# Varying a minibinder against a beta-hydroxyacyl-ACP dehydratase

The target is beta-hydroxyacyl-ACP dehydratase from Bacteroidales.

Target sequence: MKLTNDMFTIARLDEARHAADIRLNADHLIYRAHFPGQPITPGVCIIKIILELAERFLTTPLRLQQVKNLKFIQPLSPVRHPEATVLFDHLDLTDGTVKLRGSVIHGEIVFTKFSLIARLDAIV

Starting binder: EEEDEEEVDPNAFYISAIDEDGNTMRVTIPTGVEIDVDKLIQRYKERGKKGKPYKKVSKNFYYPEIEDMAEEYGAKLEPV

Co-folded model of the target and the binder:
Amino acid sequence: MKLTNDMFTIARLDEARHAADIRLNADHLIYRAHFPGQPITPGVCIIKIILELAERFLTTPLRLQQVKNLKFIQPLSPVRHPEATVLFDHLDLTDGTVKLRGSVIHGEIVFTKFSLIARLDAIV
Amino acid sequence: EEEDEEEVDPNAFYISAIDEDGNTMRVTIPTGVEIDVDKLIQRYKERGKKGKPYKKVSKNFYYPEIEDMAEEYGAKLEPV
Repeated sequence: MKLTNDMFTIARLDEARHAADIRLNADHLIYRAHFPGQPITPGVCIIKIILELAERFLTTPLRLQQVKNLKFIQPLSPVRHPEATVLFDHLDLTDGTVKLRGSVIHGEIVFTKFSLIARLDAIV
Repeated sequence: EEEDEEEVDPNAFYISAIDEDGNTMRVTIPTGVEIDVDKLIQRYKERGKKGKPYKKVSKNFYYPEIEDMAEEYGAKLEPV
């Protein structure tokens, strides 16, 4: 499944900084479930957004293997904060494993800090 | 040398959500368990489609997928 062009769109990819500016779709049906009258991006959706952006930068399918640390510091609302930046400090591929470290931000606001391990997807 | 802040199992899944009082909730996933993120997202889509929203906890941003994780993957939810 893909959330790109469904739950969010990529406004800009910055290859040099490994940063992606995204725009959330506040009308997505997931926000009807989470939560009516107070849309908040589910944590698993944030993980998926991070993975899809990492796949975009590395041009290879990825599969989540491990969450080392994942902190939701401030809720990411598609209404209050429709635009955010996913910034990777680490996109390190070693022996079929990718270390993904970074943050989800808007200006000086930090929504999420993450440290994930992904593996190259075995599918061509 | 920089140690990990927490000495945990290699496949530990940590979600920390800070409420308005500064309290943190943490989810821990057992060693060797891989979370199917797409499956959990699909459950969100089905609830939105059927008009059966998750219950909101007003002080904490609990992630309702945690209940699904506990049932399916043996995840543990604990205050910190």

Every structure and binding outcome here is a prediction from a modeled interface, not a measurement.

## 1. What does E34D/D38Q/Q42H/E65K do?

Binder E34 and D38 form salt bridges with target R63 and K48, while D38 and Q42 touch target M1. Binder E65 hydrogen-bonds to the target backbone at G43 and V44.

Computed binding goes down sharply from the starting baseline. No reliable pose emerges, so the new contacts are unknown. Lysine may clash with backbone groups that suit glutamate, but disrupted salt bridges could also contribute.

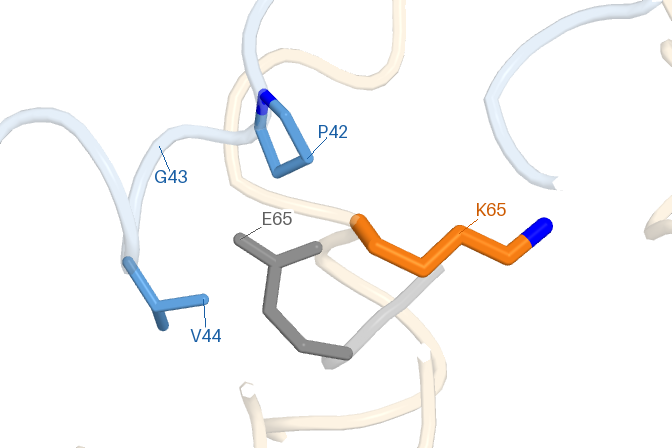
E65K overlaid on the earlier pose near target P42, G43 and V44, with the old side chain gray, the new one orange and target residues blue. The close-ups each come from a single predicted structure, whose polar contacts are dashed; the discussion ignores those that don't recur across predictions.

## 2. How does S16T/I18T fare?

In the binder's first strand, S16 pairs with the backbone of target L70 and F72, and I18 rests against target I73.

Predicted affinity holds steady, and the baseline stays. Binder T16 keeps the pairing, while T18 trades its packing for a backbone bond to target F72. Threonine suits strands, which may explain the tolerance.

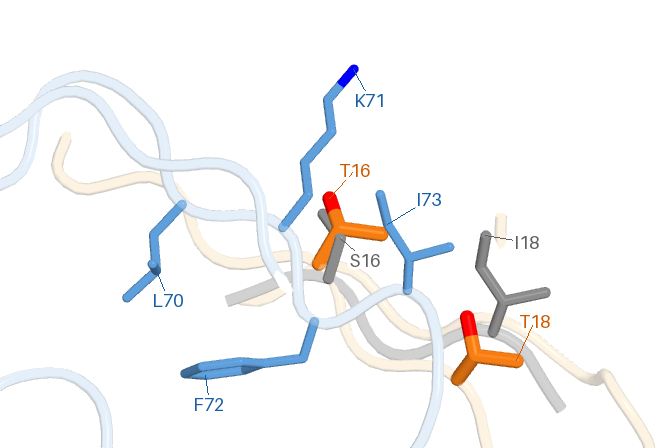
S16T/I18T beside target L70, K71, F72 and I73.

## 3. What follows from S16P/E34D/D38S/R47E?

This design changes the binder's strand-pairing S16, salt-bridging E34 and D38, and R47, which grazes target A33.

It is predicted to destabilize the complex, and its pose is uncertain. Proline lacks the backbone NH used in strand pairing, making it one suspect among the four substitutions.

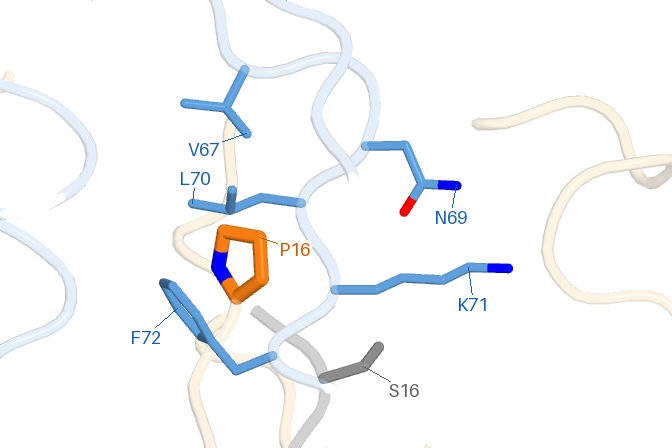
S16P overlaid on the earlier pose near target L70, K71 and F72.

## 4. Does A12E/Y14F matter?

On the binder strand, A12 brushes target Q66 through K68, and Y14 leans on target N69.

The design is level with the baseline by the score. Binder E12 finds no lasting contact, and F14 only skims target V67 through L70, suggesting that the tyrosine's packing contributes little.

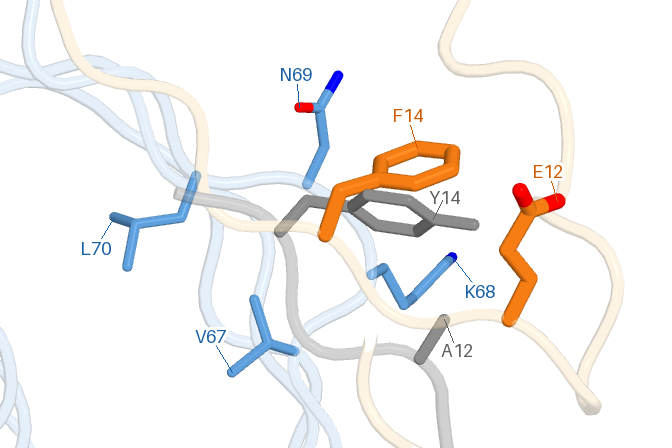
A12E/Y14F beside target V67, K68, N69 and L70.

## 5. What about N11Y/K45Y?

Binder loop residue N11 grazes target Q65 and Q66. In the binder's first helix, K45 forms a salt bridge with target D6 and lies against H28, L29 and I30.

Computed binding hardly moves. Binder Y11 has no steady partner, while Y45 hydrogen-bonds to target D6 and H28 and touches M1 and I30, perhaps making up for the salt bridge.

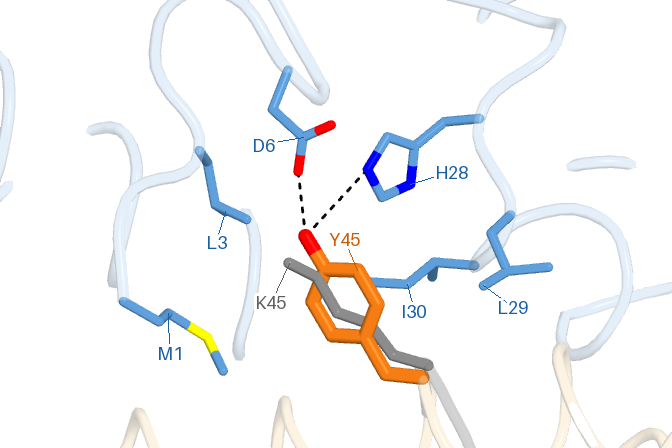
K45Y among target M1, D6, H28, L29 and I30.

## 6. How does K45Q/E65V compare?

Two binder charges go: K45, paired with target D6, and E65, which reaches from the second helix to the backbone of target G43 and V44.

Predicted affinity is about the same. Binder Q45 retains only packing against target I30, and V65 against target V44. Neither charge appears essential.

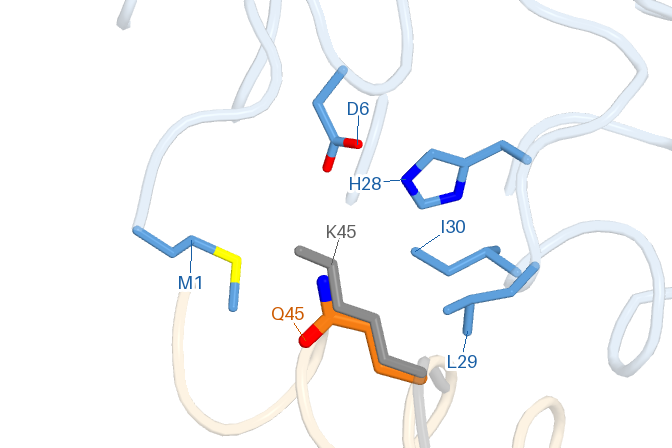
K45Q near target D6, H28, L29 and I30.

## 7. What does F13N/Y14N change?

On the binder strand, F13 contacts target I47 and V67, and Y14 contacts target N69.

Predicted affinity rises greatly, and this design becomes the baseline. Binder N13 hydrogen-bonds to the backbone of target V67. Binder N14 pairs backbone to backbone with target V67 and L70 and also bonds to the K68 backbone, while binder A12 gains a bond to target Q66.

An exposed strand edge offers hydrogen-bonding groups, and replacing two bulky rings probably lets the binder pair with more of them. The substitutions are not tested separately.

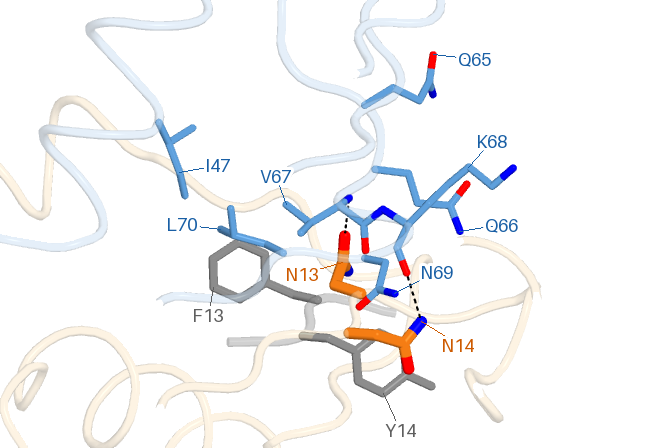
F13N/Y14N beside target I47 and Q65 through L70.

## 8. Where does E6R/Q42D lead?

Binder E6, in a loop, forms a salt bridge with target K71, and helical Q42 now barely reaches target M1.

Computed binding is essentially unchanged. Binder R6 has no steady contact and D42 settles against target M1, so the K71 bridge seems dispensable.

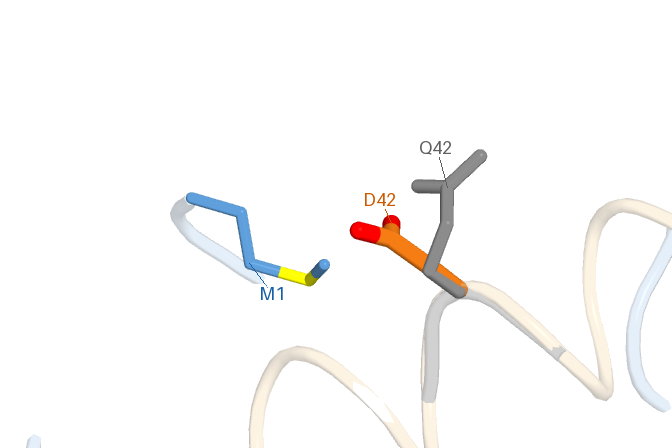
Q42D next to target M1.

## 9. How does A17M/I18V perform?

On the binder strand, A17 touches target F72, while I18 pairs with that residue's backbone and rests on target I73.

The design is inferior by the score. Binder M17 and V18 keep the same partners, so the contacts do not explain the drop.

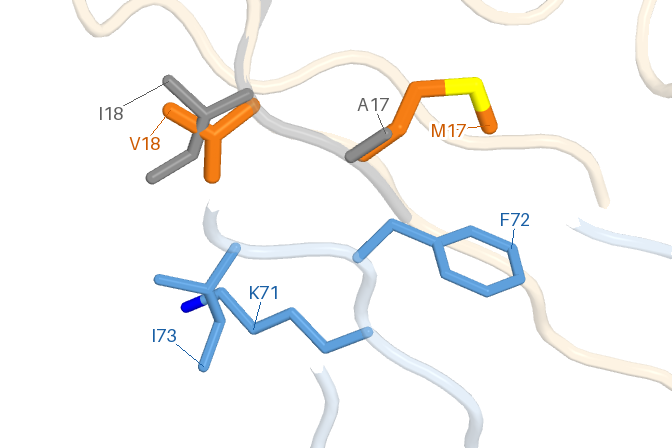
A17M/I18V beside target K71, F72 and I73.

## 10. What happens with I18Y/Y63F?

Binder I18 sits against target F72 and I73, and loop residue Y63 against target G43 and F72.

The pair is expected to reduce affinity. Binder Y18 keeps its contacts, but F63 loses target G43, and neighboring Y62 loses its hold on target H34 and I40. Either substitution might shift how this loop sits.

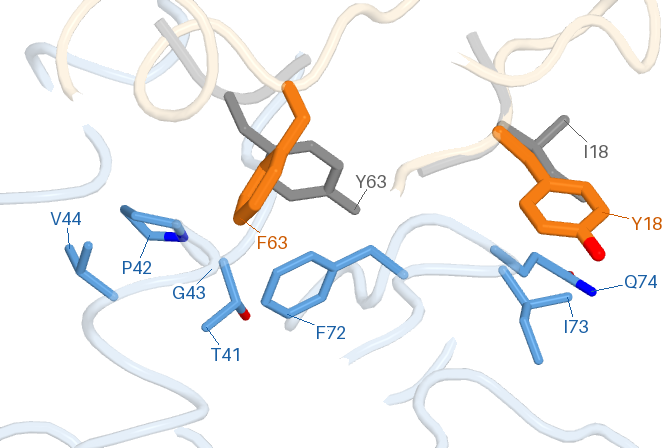
I18Y/Y63F near target G43, F72 and I73.

## 11. Does K45L/E65Q make a difference?

Binder K45 pairs with target D6 and touches L29 and I30, while binder E65 bonds to target G43 and V44.

Predicted affinity stays level. Binder L45 packs against target M1 and I30. Binder Q65 meets target I40 and F72 and makes a backbone bond with G43. These contacts may offset the lost ones.

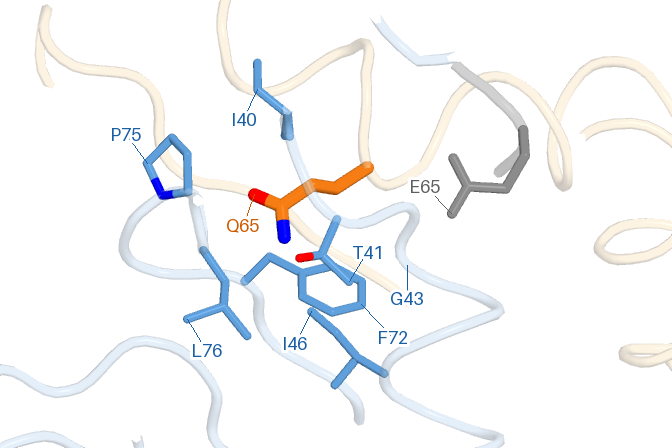
E65Q near target I40, G43 and F72, with the old binder overlaid on the new pose.

## 12. What comes of E6M/E65I?

Hydrophobic residues replace two binder glutamates, one paired with target K71 and the other bonded to target G43 and V44.

Computed binding goes down. Binder M6 has no steady partner, and I65 lies against target G43, V44 and F72, while binder Y62, Y63 and I66 each lose a contact. Since valine and glutamine are tolerated at 65 in other designs, isoleucine's shape may matter more than the lost charge, though M6 could contribute.

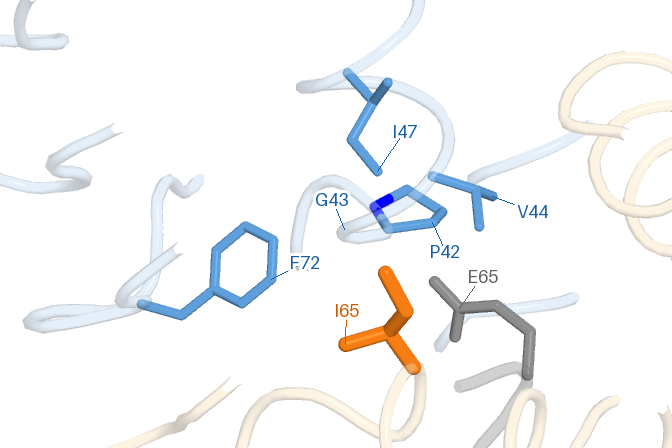
E65I among target G43, V44, I47 and F72.

## 13. How does S16T/G48A turn out?

Binder S16 pairs with target L70 and F72, and G48, in the first helix, grazes target L29, R32 and A33.

Predicted affinity falls. Binder T16 keeps the pairing and A48 meets target L29, but Y63 loses target G43 and E65 loses its bond to target V44. A small shift of the binder may be responsible.

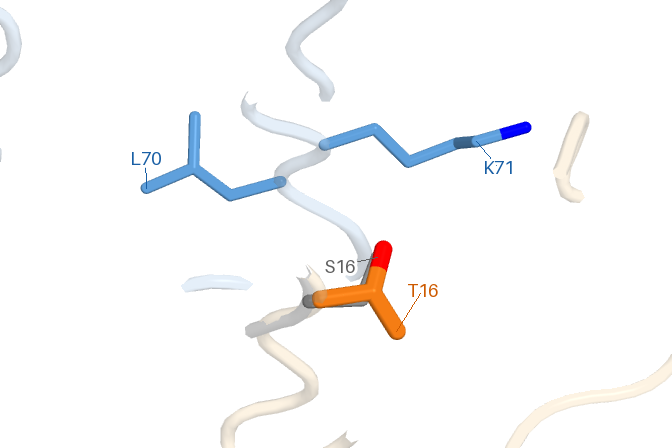
S16T beside target L70 and K71.

## 14. What is the effect of T31K/V37S/Y44I/G48A?

Binder loop residue T31 touches target Q66. Along the first helix, V37 packs against target V44, I47 and K48; Y44 against target I30, H34, P42 and V44; and G48 only brushes the target around L29.

The design is superior by the score and becomes the baseline. Binder K31 and S37 make little contact, I44 keeps target I30 and P42, and A48 and K49 now rest on target L29. A smaller residue at binder position 44 may let the helix settle toward L29. That could explain why A48 fits here despite design 13, though no substitution is isolated.

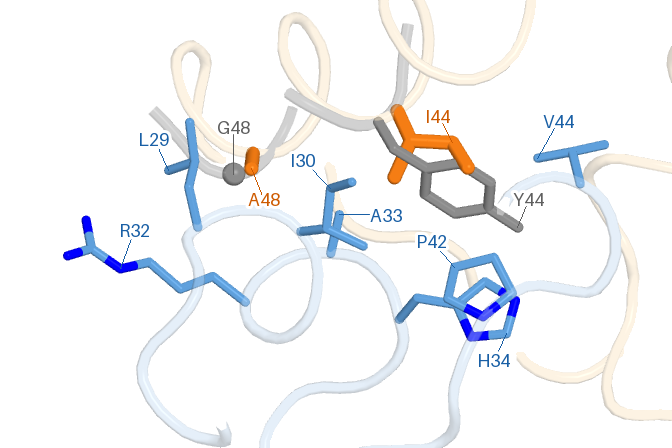
Y44I/G48A near target L29, I30, H34 and P42.

## 15. What does S16Y/I41L/Y62V/Y63I bring?

Binder S16 pairs with the target strand, and I41 nestles among target M1, L3, V44, C45 and K48. Binder Y62 contacts target H34, F35, I40 and P75, and Y63 touches target G43 and F72.

The set is predicted to destabilize the complex severely. Binder L41 keeps only target M1 and L3, V62 shifts toward target G43 and F72, and I63 loses G43. Binder Y16 adds packing on target K71, but N14 loses bonds to target V67 and K68. Poorer helix packing and frayed strand pairing may both contribute.

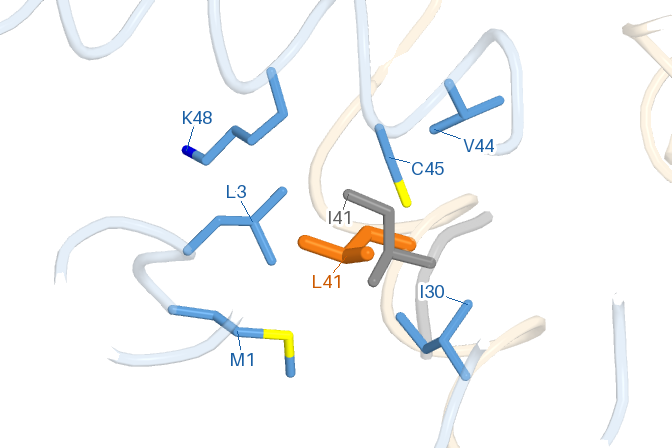
I41L among target M1, L3, V44, C45 and K48.

## 16. How does S16T/I18T/K52I/K56P rank?

Binder S16 and I18 pair with the target strand, with I18 also touching I73. In a binder loop, K52 has no steady partner, while K56 lies on target F35 and hydrogen-bonds to Q38.

Computed binding goes down steeply. The threonines keep their backbone bonds, but packing on target I73 disappears, and binder P56 loses the Q38 bond. The threonine pair is neutral in design 2, which casts suspicion on the loop substitutions, although the baseline differs.

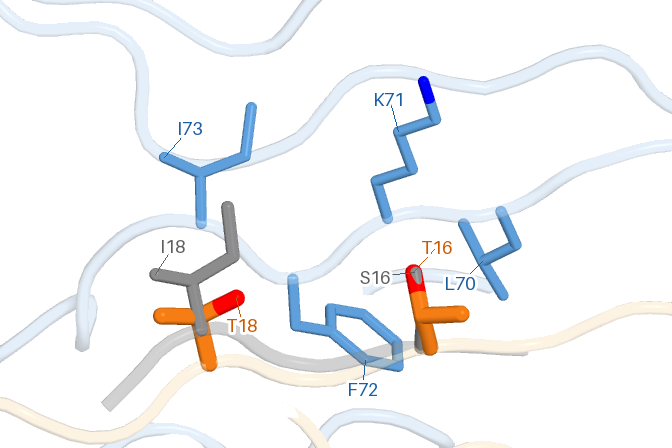
S16T/I18T along target L70 through I73.

## 17. What results from S37V/I66L?

Binder S37 only skims target V44, I47, K48 and L51. In the second helix, binder I66 contacts target G43 and F72.

The pair is expected to enhance affinity and is carried forward. The restored binder V37 packs against target V44, I47 and K48, while L66 barely reaches target F72. Valine probably suits this largely nonpolar patch better than serine, though leucine's share is unknown.

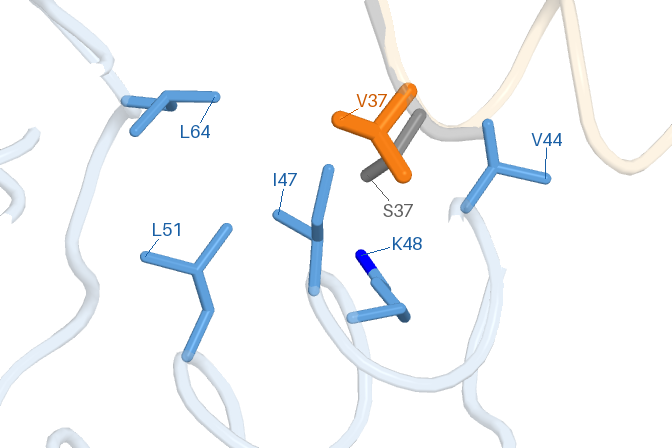
S37V facing target V44, I47, K48 and L51.

## What this target wants from a binder

Design 17 is the best overall, with predicted affinity far above the start. It carries F13N/Y14N/T31K/Y44I/G48A/I66L.

Final sequence: EEEDEEEVDPNANNISAIDEDGNTMRVTIPKGVEIDVDKLIQRIKERAKKGKPYKKVSKNFYYPELEDMAEEYGAKLEPV

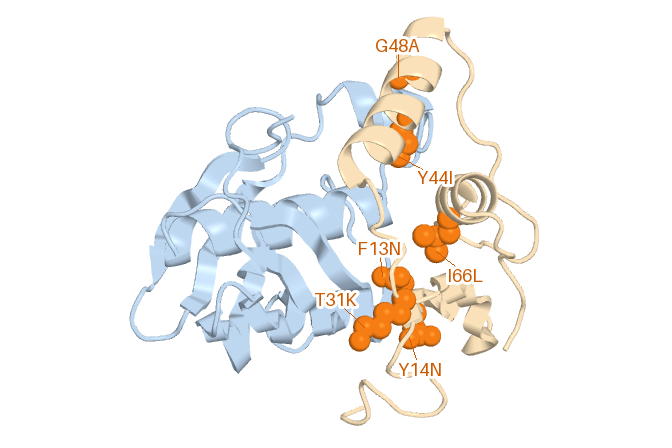
The final complex, with the target pale blue, the binder pale orange and side chains that differ from the start as orange spheres.

The predictions favor a binder strand, positions 12 to 18, hydrogen-bonded along target Q66 to F72. They prefer asparagines to aromatic rings at 13 and 14, with S16, A17 and I18 retained.

On the binder's first helix, they favor compact nonpolar side chains: V37 and I41 around target V44, I44 on target I30 and P42, and, alongside I44, A48 on target L29. In the binder loops, they favor keeping K56 for its bond to target Q38, and the tyrosines at 62 and 63 for target I40, P75 and F72. Binder position 45 is permissive, and 65 accepts glutamate, glutamine or valine.

The predictions argue against proline at binder positions 16 and 56, leucine at 41, and lysine or isoleucine at 65, although each is tested only alongside other substitutions.